Designing a nanobody against an Exiguobacterium polyketide cyclase

The target is a polyketide cyclase from Exiguobacterium, or possibly one domain of it.

Target sequence: MEQPQILEINAVIQRPVADVWTYWTEPDHIKAWNAASDDWHTTEATNDVQAGGRFSSHMAAKDGSVGFDFSGVYLEVILYEKLAYTIDDGRHVTILFTANGDETEVVETFEAESMNPPEMQQAGWQAILDRFKAYAEQH

The site brings together strand residues Trp40, Met59, Phe68, Phe70 and Arg91, a helical stretch from Met120 to Ile128, and loops carrying Ala36, Val66 and Asn116. The binder is a 113-residue nanobody, numbered sequentially rather than by an antibody scheme.

Starting design: QVQLVESGGGLVQPGRSLRLSCAASGYSGVVIAEAWYRQAPGKQRELVASINLFGQTNYADSVKGRFTISRDNGKNTVYLQMNSLKPEDTAVYYCNVNTSDYWGQGTQVTVSS

Structure prediction before any mutation:
């Protein structure tokens, strides 16, 4: 594919942007929310939040049968506004945070991969963002 | 109710190929991972190949470079292409979605001269 399809997910989170940023970026928080369902969890997370910094999360089924690393390198970090990175397969991801008083809008765009249908990819990434929203709004 | 139907197994000579299919129905949640497992008589079920929602794949060391997991666009079907088959690959092969507790009957692969 010469031009990858760009997929978008979003959420409005009932928390100020500084809180949302902290929950998104701190490894102990990431380990708490970064899964698409209750049968999965992130067991290890590292996150060097700066341009050129590396991040990695080990995502696994809770029964231990299957696990994967989600890893990449930051391209751009603008505090409380933007994260942009390339994941290890080369796909570009951008996360925009927009403060609106006690709310934060999060818009995440990512390049589609060719192994899964686009609709399946969008649903999976959105489920993770929805769990982040639920986590953030409880803290 | 999740139903998993594996097919495509058979008796083949060493060095030949088979393509397994997994049809899943009744699954309504977000698909996080799909995987192929195998179980030889007297052994535990082992993970052979997996594909996740990020498009990442993993393979058991014993099958790397010979087996390929893939998905049909627009159909709820996962495949396992098995090349250069060896007698050690003889097993019942099962697919699974999201590491669920539900298992189909599997499909027998027998590699023998």
């Amino acid at each position: 594919m010469e031009q990858p399809q760009i997929l978008e997910i979003n959420a409005v989170i009932q928390r100020p942007v500084a809180d949302v940023w902290t929950y998104w970026t701190e490894p102990d928080h990431i380990k708490a929310w970064n899964a698409a369902s209750d049968d999965w969890h992130t067991t290890e997370a590292t996150n060097d939040v700066q341009a050129g910094g590396r991040f990695s999360s080990h995502m696994a089924a809770k029964d231990g049968s299957v696990g994967f690393d989600f890893s990449g390198v930051y391209l751009e970090v603008i505090l409380y506004e933007k994260l942009a990175y390339t994941i290890d397969d080369g796909r570009h991801v951008t996360i925009l945070f927009t403060a609106n008083g006690d709310e934060t809008e999060v818009v995440e765009t990512f390049e589609a991969e060719s192994m899964n249908p686009p609709e399946m990819q969008q649903a999976g990434w959105q489920a993770i963002l929805d769990r982040f929203k639920a986590y953030a709004e409880q803290h | 109710q999740v139903q998993l139907v594996e097919s495509g197994g058979g008796l083949v000579q060493p060095g030949r190929s088979l393509r397994l299919s997994c049809a899943a129905s009744g699954y309504s949640g977000v698909v996080i991972a799909e995987a192929w497992y195998r179980q030889a008589p007297g052994k535990q079920r082992e993970l052979v190949a997996s594909i996740n929602l990020f498009g990442q794949t993993n393979y058991a060391d014993s099958v790397k470079g010979r087996f390929t997991i893939s998905r049909d666009n627009g159909k709820n079907t996962v495949y396992l292409q098995m090349n250069s088959l060896k007698p050690e690959d003889t097993a019942v092969y099962y697919c699974n979605v999201n590491t669920s507790d539900y298992w189909g009957q599997g499909t027998q692969v027998t590699v023998s001269s």

Every structure and outcome here is computed, and no binding has been measured. Each variant is built on and compared with the incumbent, the best design so far.

1. Is a variant with Ile32 to Asn and Ala33 to Gly predicted to bind more strongly, more weakly or no differently? Far more weakly. In the incumbent, both CDR1 residues touch the target's Trp40, and Ile32 also meets Ala36 and Ser37. The variant has no reliable modelled placement, so losing nonpolar cover for Trp40 is only a possible explanation.

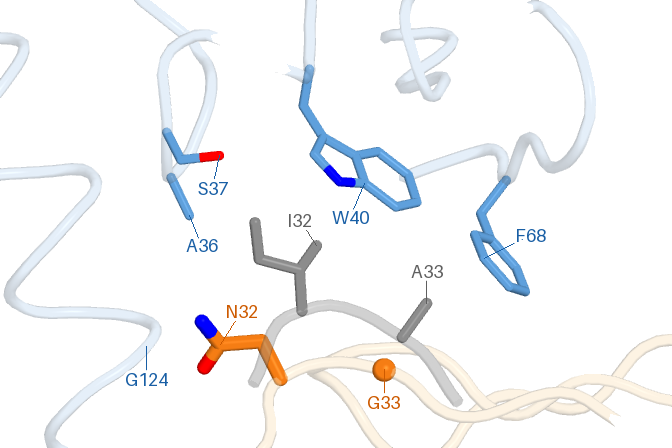
Ile32 to Asn and Ala33 to Gly, overlaid on the earlier pose near Ala36, Ser37 and Trp40, with old side chains gray, new ones orange and target residues blue. Here and below, any dashes link polar atoms that lie close in one sampled model; the text counts only contacts that most of the models share.

2. Good or bad for predicted binding: Val31 to Ile with Gln56 to Val? Bad. CDR1 position 31 rests on the target's Met120 either way. In CDR2, Gln56 hydrogen-bonds to the backbone of the target's Asp69, whereas valine has no polar side chain and only grazes Phe68. That lost bond is the likelier cost.

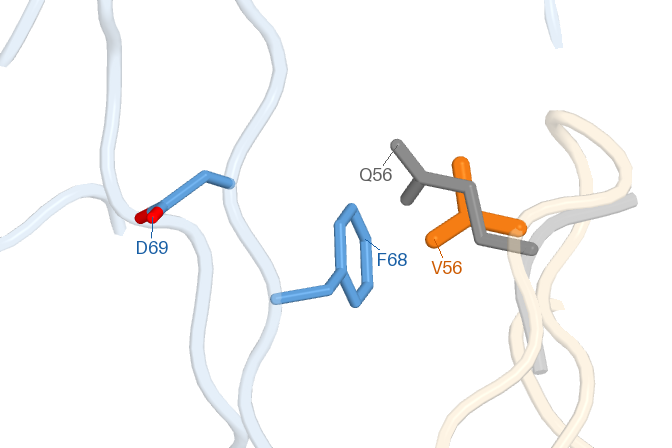
Gln56 to Val, beside the target's Phe68 and Asp69.

3. True or false: Phe54 to Leu weakens predicted binding. True. This CDR2 ring nestles among the target's Met59, Phe70 and Trp125, with a backbone hydrogen bond to Arg91. Leucine keeps the bond and adds Phe68 but loses Met59, while the binder's Leu53 leaves Gly124. It probably fills this aromatic pocket less well.

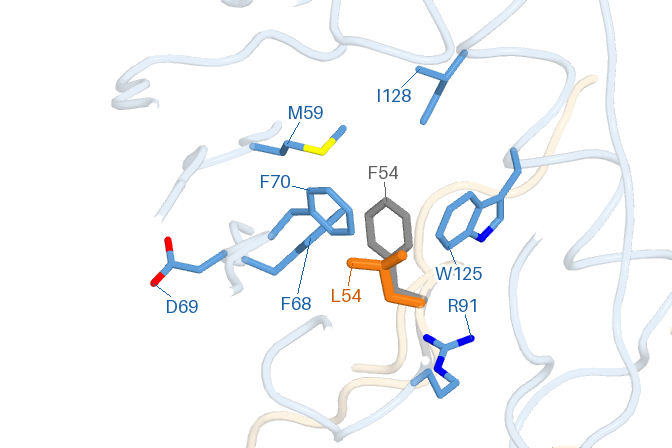
Phe54 to Leu, among the target's Met59, Phe68, Phe70 and Trp125.

4. With Ile51 to Val and Phe54 to Val, is the variant expected to bind less or more avidly than the incumbent? Much less avidly. CDR2 position 51 still touches the target's Met115. Val54 retains Phe70, Trp125 and the Arg91 bond but no longer reaches Met59. An underfilled pocket is plausible, although either shortening could contribute.

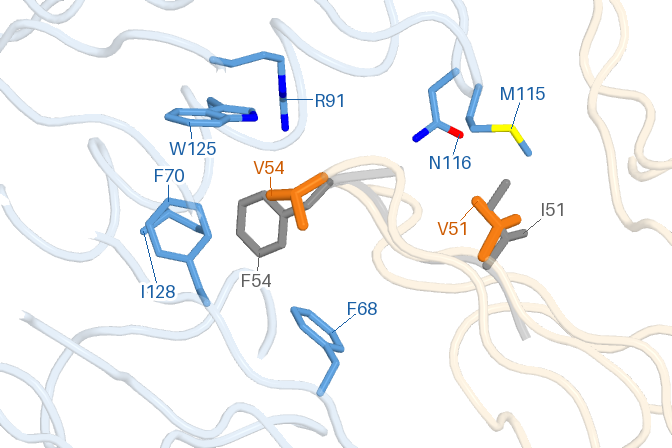
Phe54 to Val and Ile51 to Val, with the target's Phe70, Met115 and Trp125.

5. Should Gly55 to Lys with Asn58 to Thr be avoided? Yes, predicted binding drops. In CDR2, Gly55 brushes the target's Glu113, Met115 and Asn116, and Asn58 skims Gly67 and Phe68. The variant sits differently, with Lys55 against Asp89 and Thr58 making no lasting contact. The original arrangement may lack room for lysine.

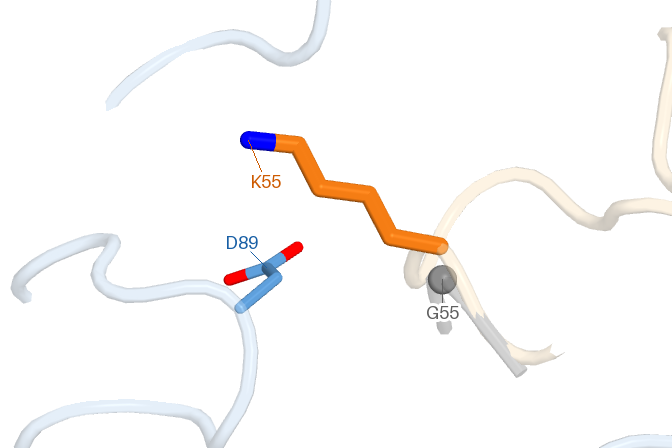
Gly55 to Lys near the target's Asp89, with the old binder overlaid on the new pose.

6. Stronger, weaker or unchanged: what is predicted for Leu53 to Met with Thr99 to Ala? Stronger. Where Leu53 meets the target's Gly124, the longer, flexible methionine also reaches Trp125 and Ile128 on that helix. In CDR3, Thr99 lies against Ala61 and Val66, which alanine only brushes. The binder's Val30 gains Ala123, and its Asn98 gains a backbone hydrogen bond to Trp40. Fuller helix packing may help, but neither change is tested alone. Both pass into the new incumbent.

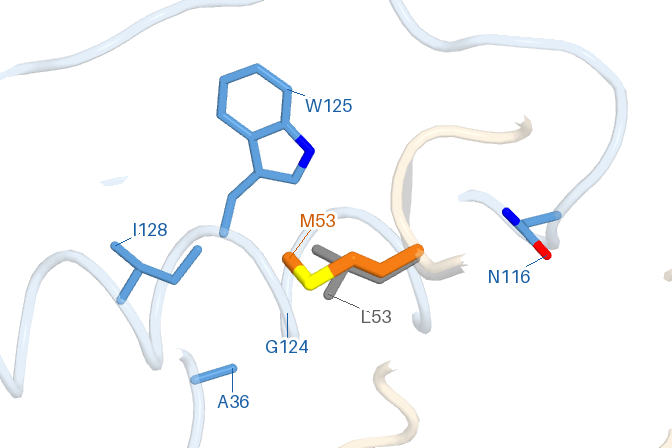
Leu53 to Met, against the target's Gly124, Trp125 and Ile128.

7. Are Asn52 to Leu and Phe54 to Tyr good or bad for modelled binding? Neither, so the incumbent stays. Leu52 in CDR2 keeps the target's Phe68 and a backbone hydrogen bond to Asn116. Tyr54 preserves the Arg91 bond and the ring's contacts, which in this incumbent include Phe68. The binder's Met53 trades Trp125 for Phe68, and its Thr57 gains Met115. Similar shapes seem to serve similarly.

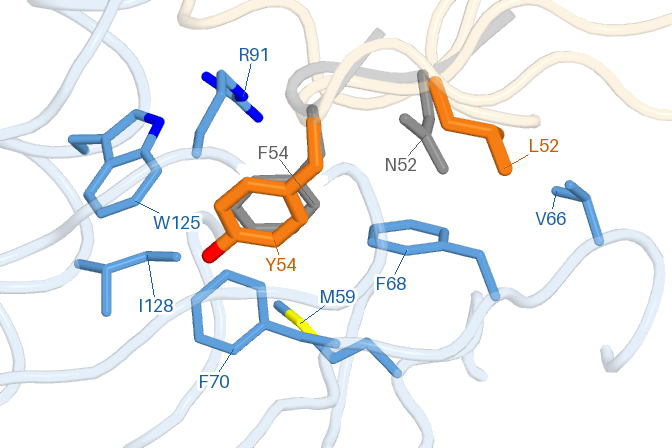
Phe54 to Tyr and Asn52 to Leu, with the target's Met59, Phe68, Phe70 and Trp125.

8. True or false: Ile32 to Asn with Ala99 to Phe lowers predicted affinity. True. Asn32 keeps the target's Trp40 and hydrogen-bonds to Ser37, but gives up Ala36 and Phe68. Phe99 presses on Trp40 and Val66, where alanine made only glancing contacts. The binder's Met53 gains Ala36, yet the Val30 contact with Ala123 and the Asn98 bond to Trp40 vanish. The gains apparently fail to repay these losses.

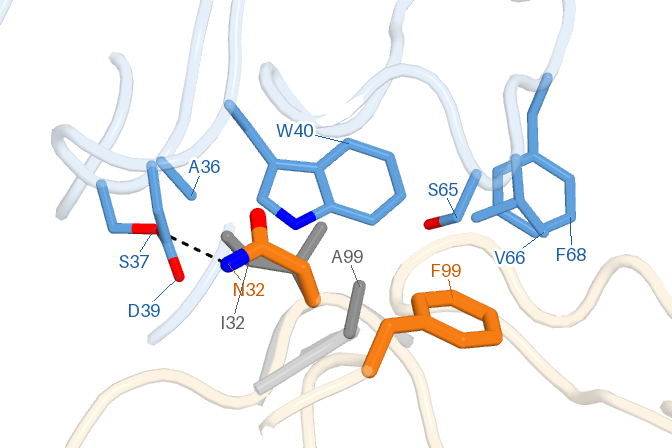
Ile32 to Asn and Ala99 to Phe, around the target's Ser37, Trp40 and Val66.

9. Would you expect Phe54 to Asp to bind less or more avidly than the incumbent? Far less avidly, by prediction. Aspartate forms a salt bridge with the target's Arg91 and a hydrogen bond to Trp125, but abandons Met59, Phe68 and Phe70. New contacts from the binder's Tyr37 and Leu47 do not rescue it. Placing a charge in a greasy pocket probably costs more than the pairing returns.

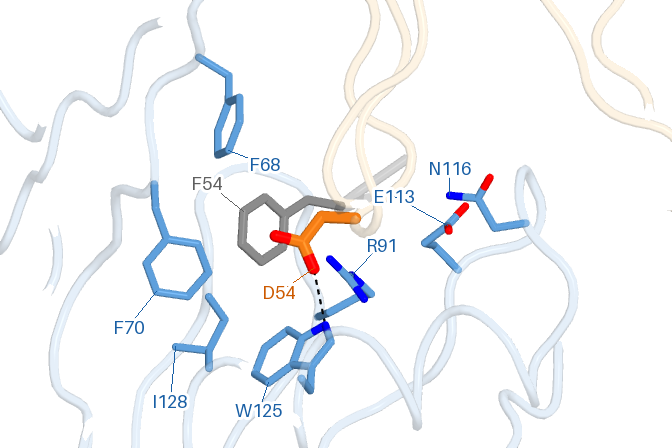
Phe54 to Asp, with the target's Phe70, Arg91 and Trp125.

10. Is Val30 to Pro with Phe54 to Val a pair to avoid? Yes, modelled binding falls sharply. In CDR1, proline keeps the target's Ala127 but loses Ala123. Val54 holds Phe68, Phe70 and the Arg91 bond while losing Met59 and Trp125, and the binder's Ile32 leaves Phe68. This echoes the earlier Val54 variant, though again a second change clouds the cause.

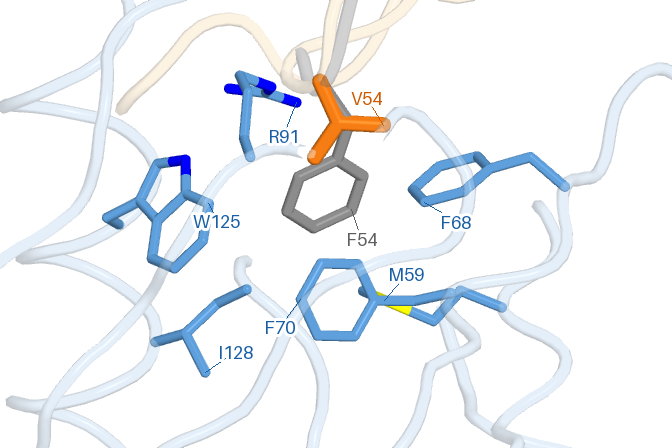
Phe54 to Val, among the target's Met59, Phe68, Phe70 and Trp125.

11. Do Asn52 to Tyr and Phe54 to Ile make predicted binding stronger, weaker or no different? About the same, and the incumbent stands. Ile54 loses the target's Met59 and Trp125, and the binder's Ile32 loses Phe68. Tyr52 keeps asparagine's contacts, spreads onto Trp40, Val66 and Gly67, and hydrogen-bonds to the Gly67 backbone. Its added surface may offset the smaller pocket residue.

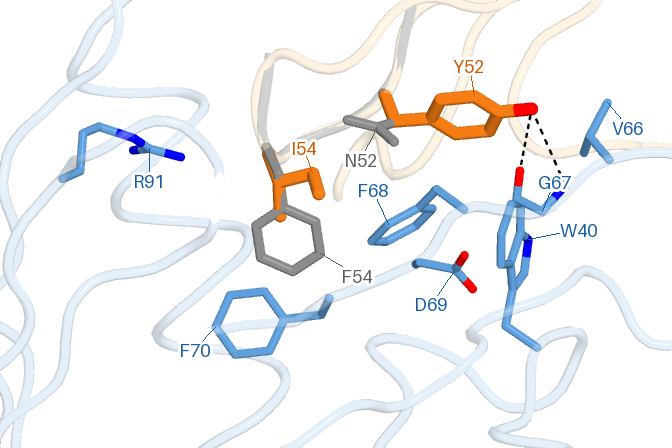
Phe54 to Ile and Asn52 to Tyr, with the target's Trp40, Val66, Gly67, Phe68 and Phe70.

12. Is Phe54 to Trp good or bad for computed binding? Bad. Tryptophan retains the target's Met59, Phe70, Trp125 and the Arg91 bond. However, both it and the binder's Ile32 lose Phe68, which Ala33 picks up. The larger ring system may be too bulky to settle in the same way.

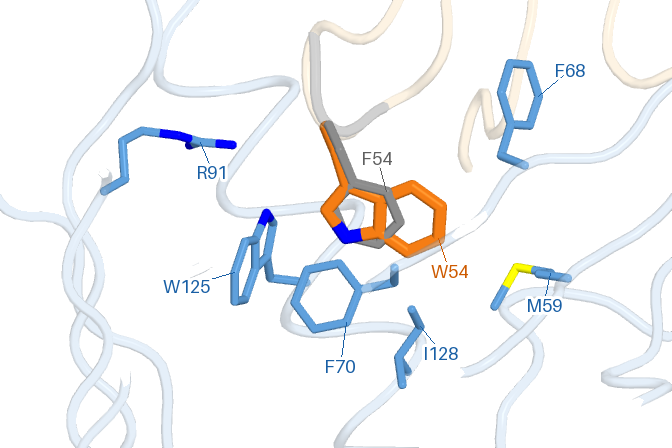
Phe54 to Trp, among the target's Met59, Phe68, Phe70 and Trp125.

13. True or false: Phe54 to Ile with Asn98 to Tyr makes a weaker predicted binder. True, and much weaker. The changes remove the pocket ring and replace the CDR3 residue bonded to the target's Trp40. No trustworthy pose emerges, so contacts cannot explain the result. Ile54 was tolerated alongside Tyr52, which suggests that its partners matter.

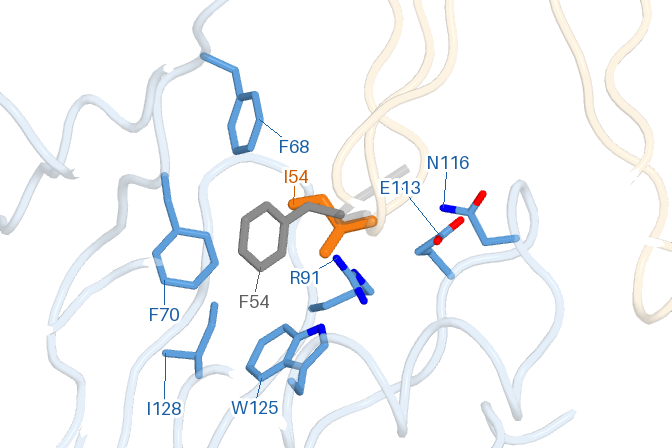
Phe54 to Ile, overlaid on the earlier pose near the target's Phe68, Phe70 and Trp125.

14. Compared with the incumbent, is the Ala33 to Leu variant modelled to bind less or more avidly? More avidly. Alanine touches only the target's Trp40, while leucine extends from CDR1 to Val66 and Phe68 as well. The binder's Met53 exchanges Trp125 for Ala36. This lone change probably works by filling spare space on a hydrophobic patch, and it joins the incumbent.

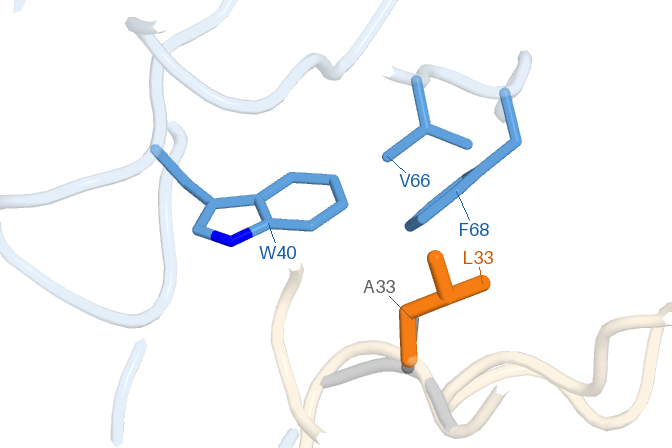
Ala33 to Leu, against the target's Trp40, Val66 and Phe68.

15. Should Asn98 to Ile be avoided? Yes, it lowers expected binding. Isoleucine lies against the target's Trp40 and Val66, but the backbone hydrogen bond to Trp40 disappears. The binder's Val30 also leaves Ala123 and Ala127, although framework Arg71 gains a bond to Asn116. The extra nonpolar contact seems not to cover those losses.

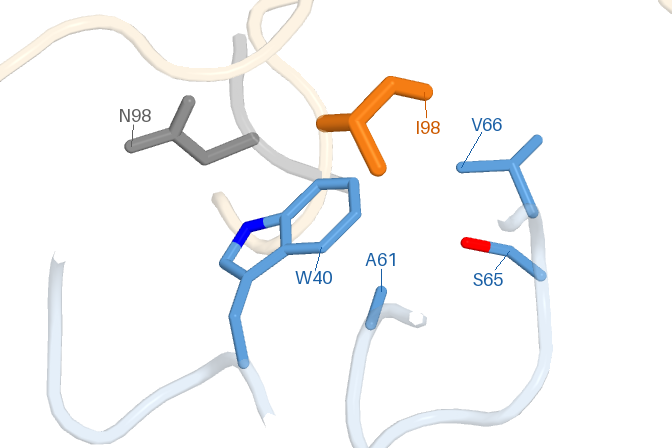
Asn98 to Ile, beside the target's Trp40 and Val66.

The best design is variant 14, carrying Ala33 to Leu, Leu53 to Met and Thr99 to Ala. It is predicted to bind far better than the starting design, with a confidently modelled interface.

Final design: QVQLVESGGGLVQPGRSLRLSCAASGYSGVVILEAWYRQAPGKQRELVASINMFGQTNYADSVKGRFTISRDNGKNTVYLQMNSLKPEDTAVYYCNVNASDYWGQGTQVTVSS

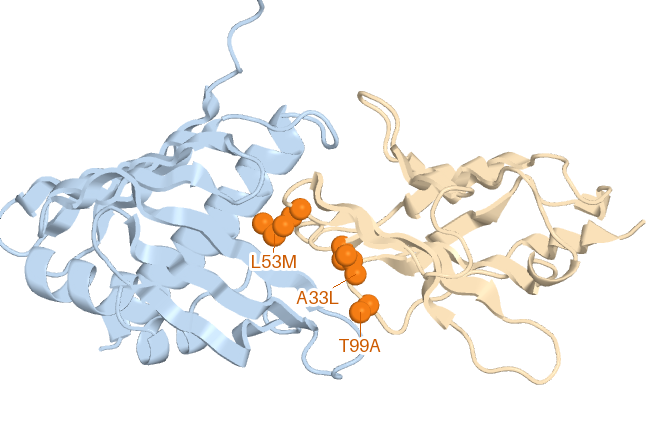
The final complex, with the target pale blue, the binder pale orange and side chains that differ from the start as orange spheres.

For this target, the predictions favor well-fitted hydrophobic side chains. Binder position 54 suits phenylalanine, or possibly tyrosine, in the pocket formed by the target's Met59, Phe68, Phe70 and Trp125. Leucine at 33, beside Ile32, covers the Trp40 patch. Methionine at 53, favored together with alanine at 99, lies along the helix, as do Val30 and Val31. Around this core, the favored design keeps Gly55, the hydrogen bonds from Gln56 and Asn98, and framework Arg71 against the target's Met115 to Met120 stretch.

The predictions argue against aspartate or tryptophan at 54, smaller aliphatic residues there without compensation, and isoleucine at 98. Asparagine at 32 and lysine at 55 also look unpromising, though each appears only alongside another change.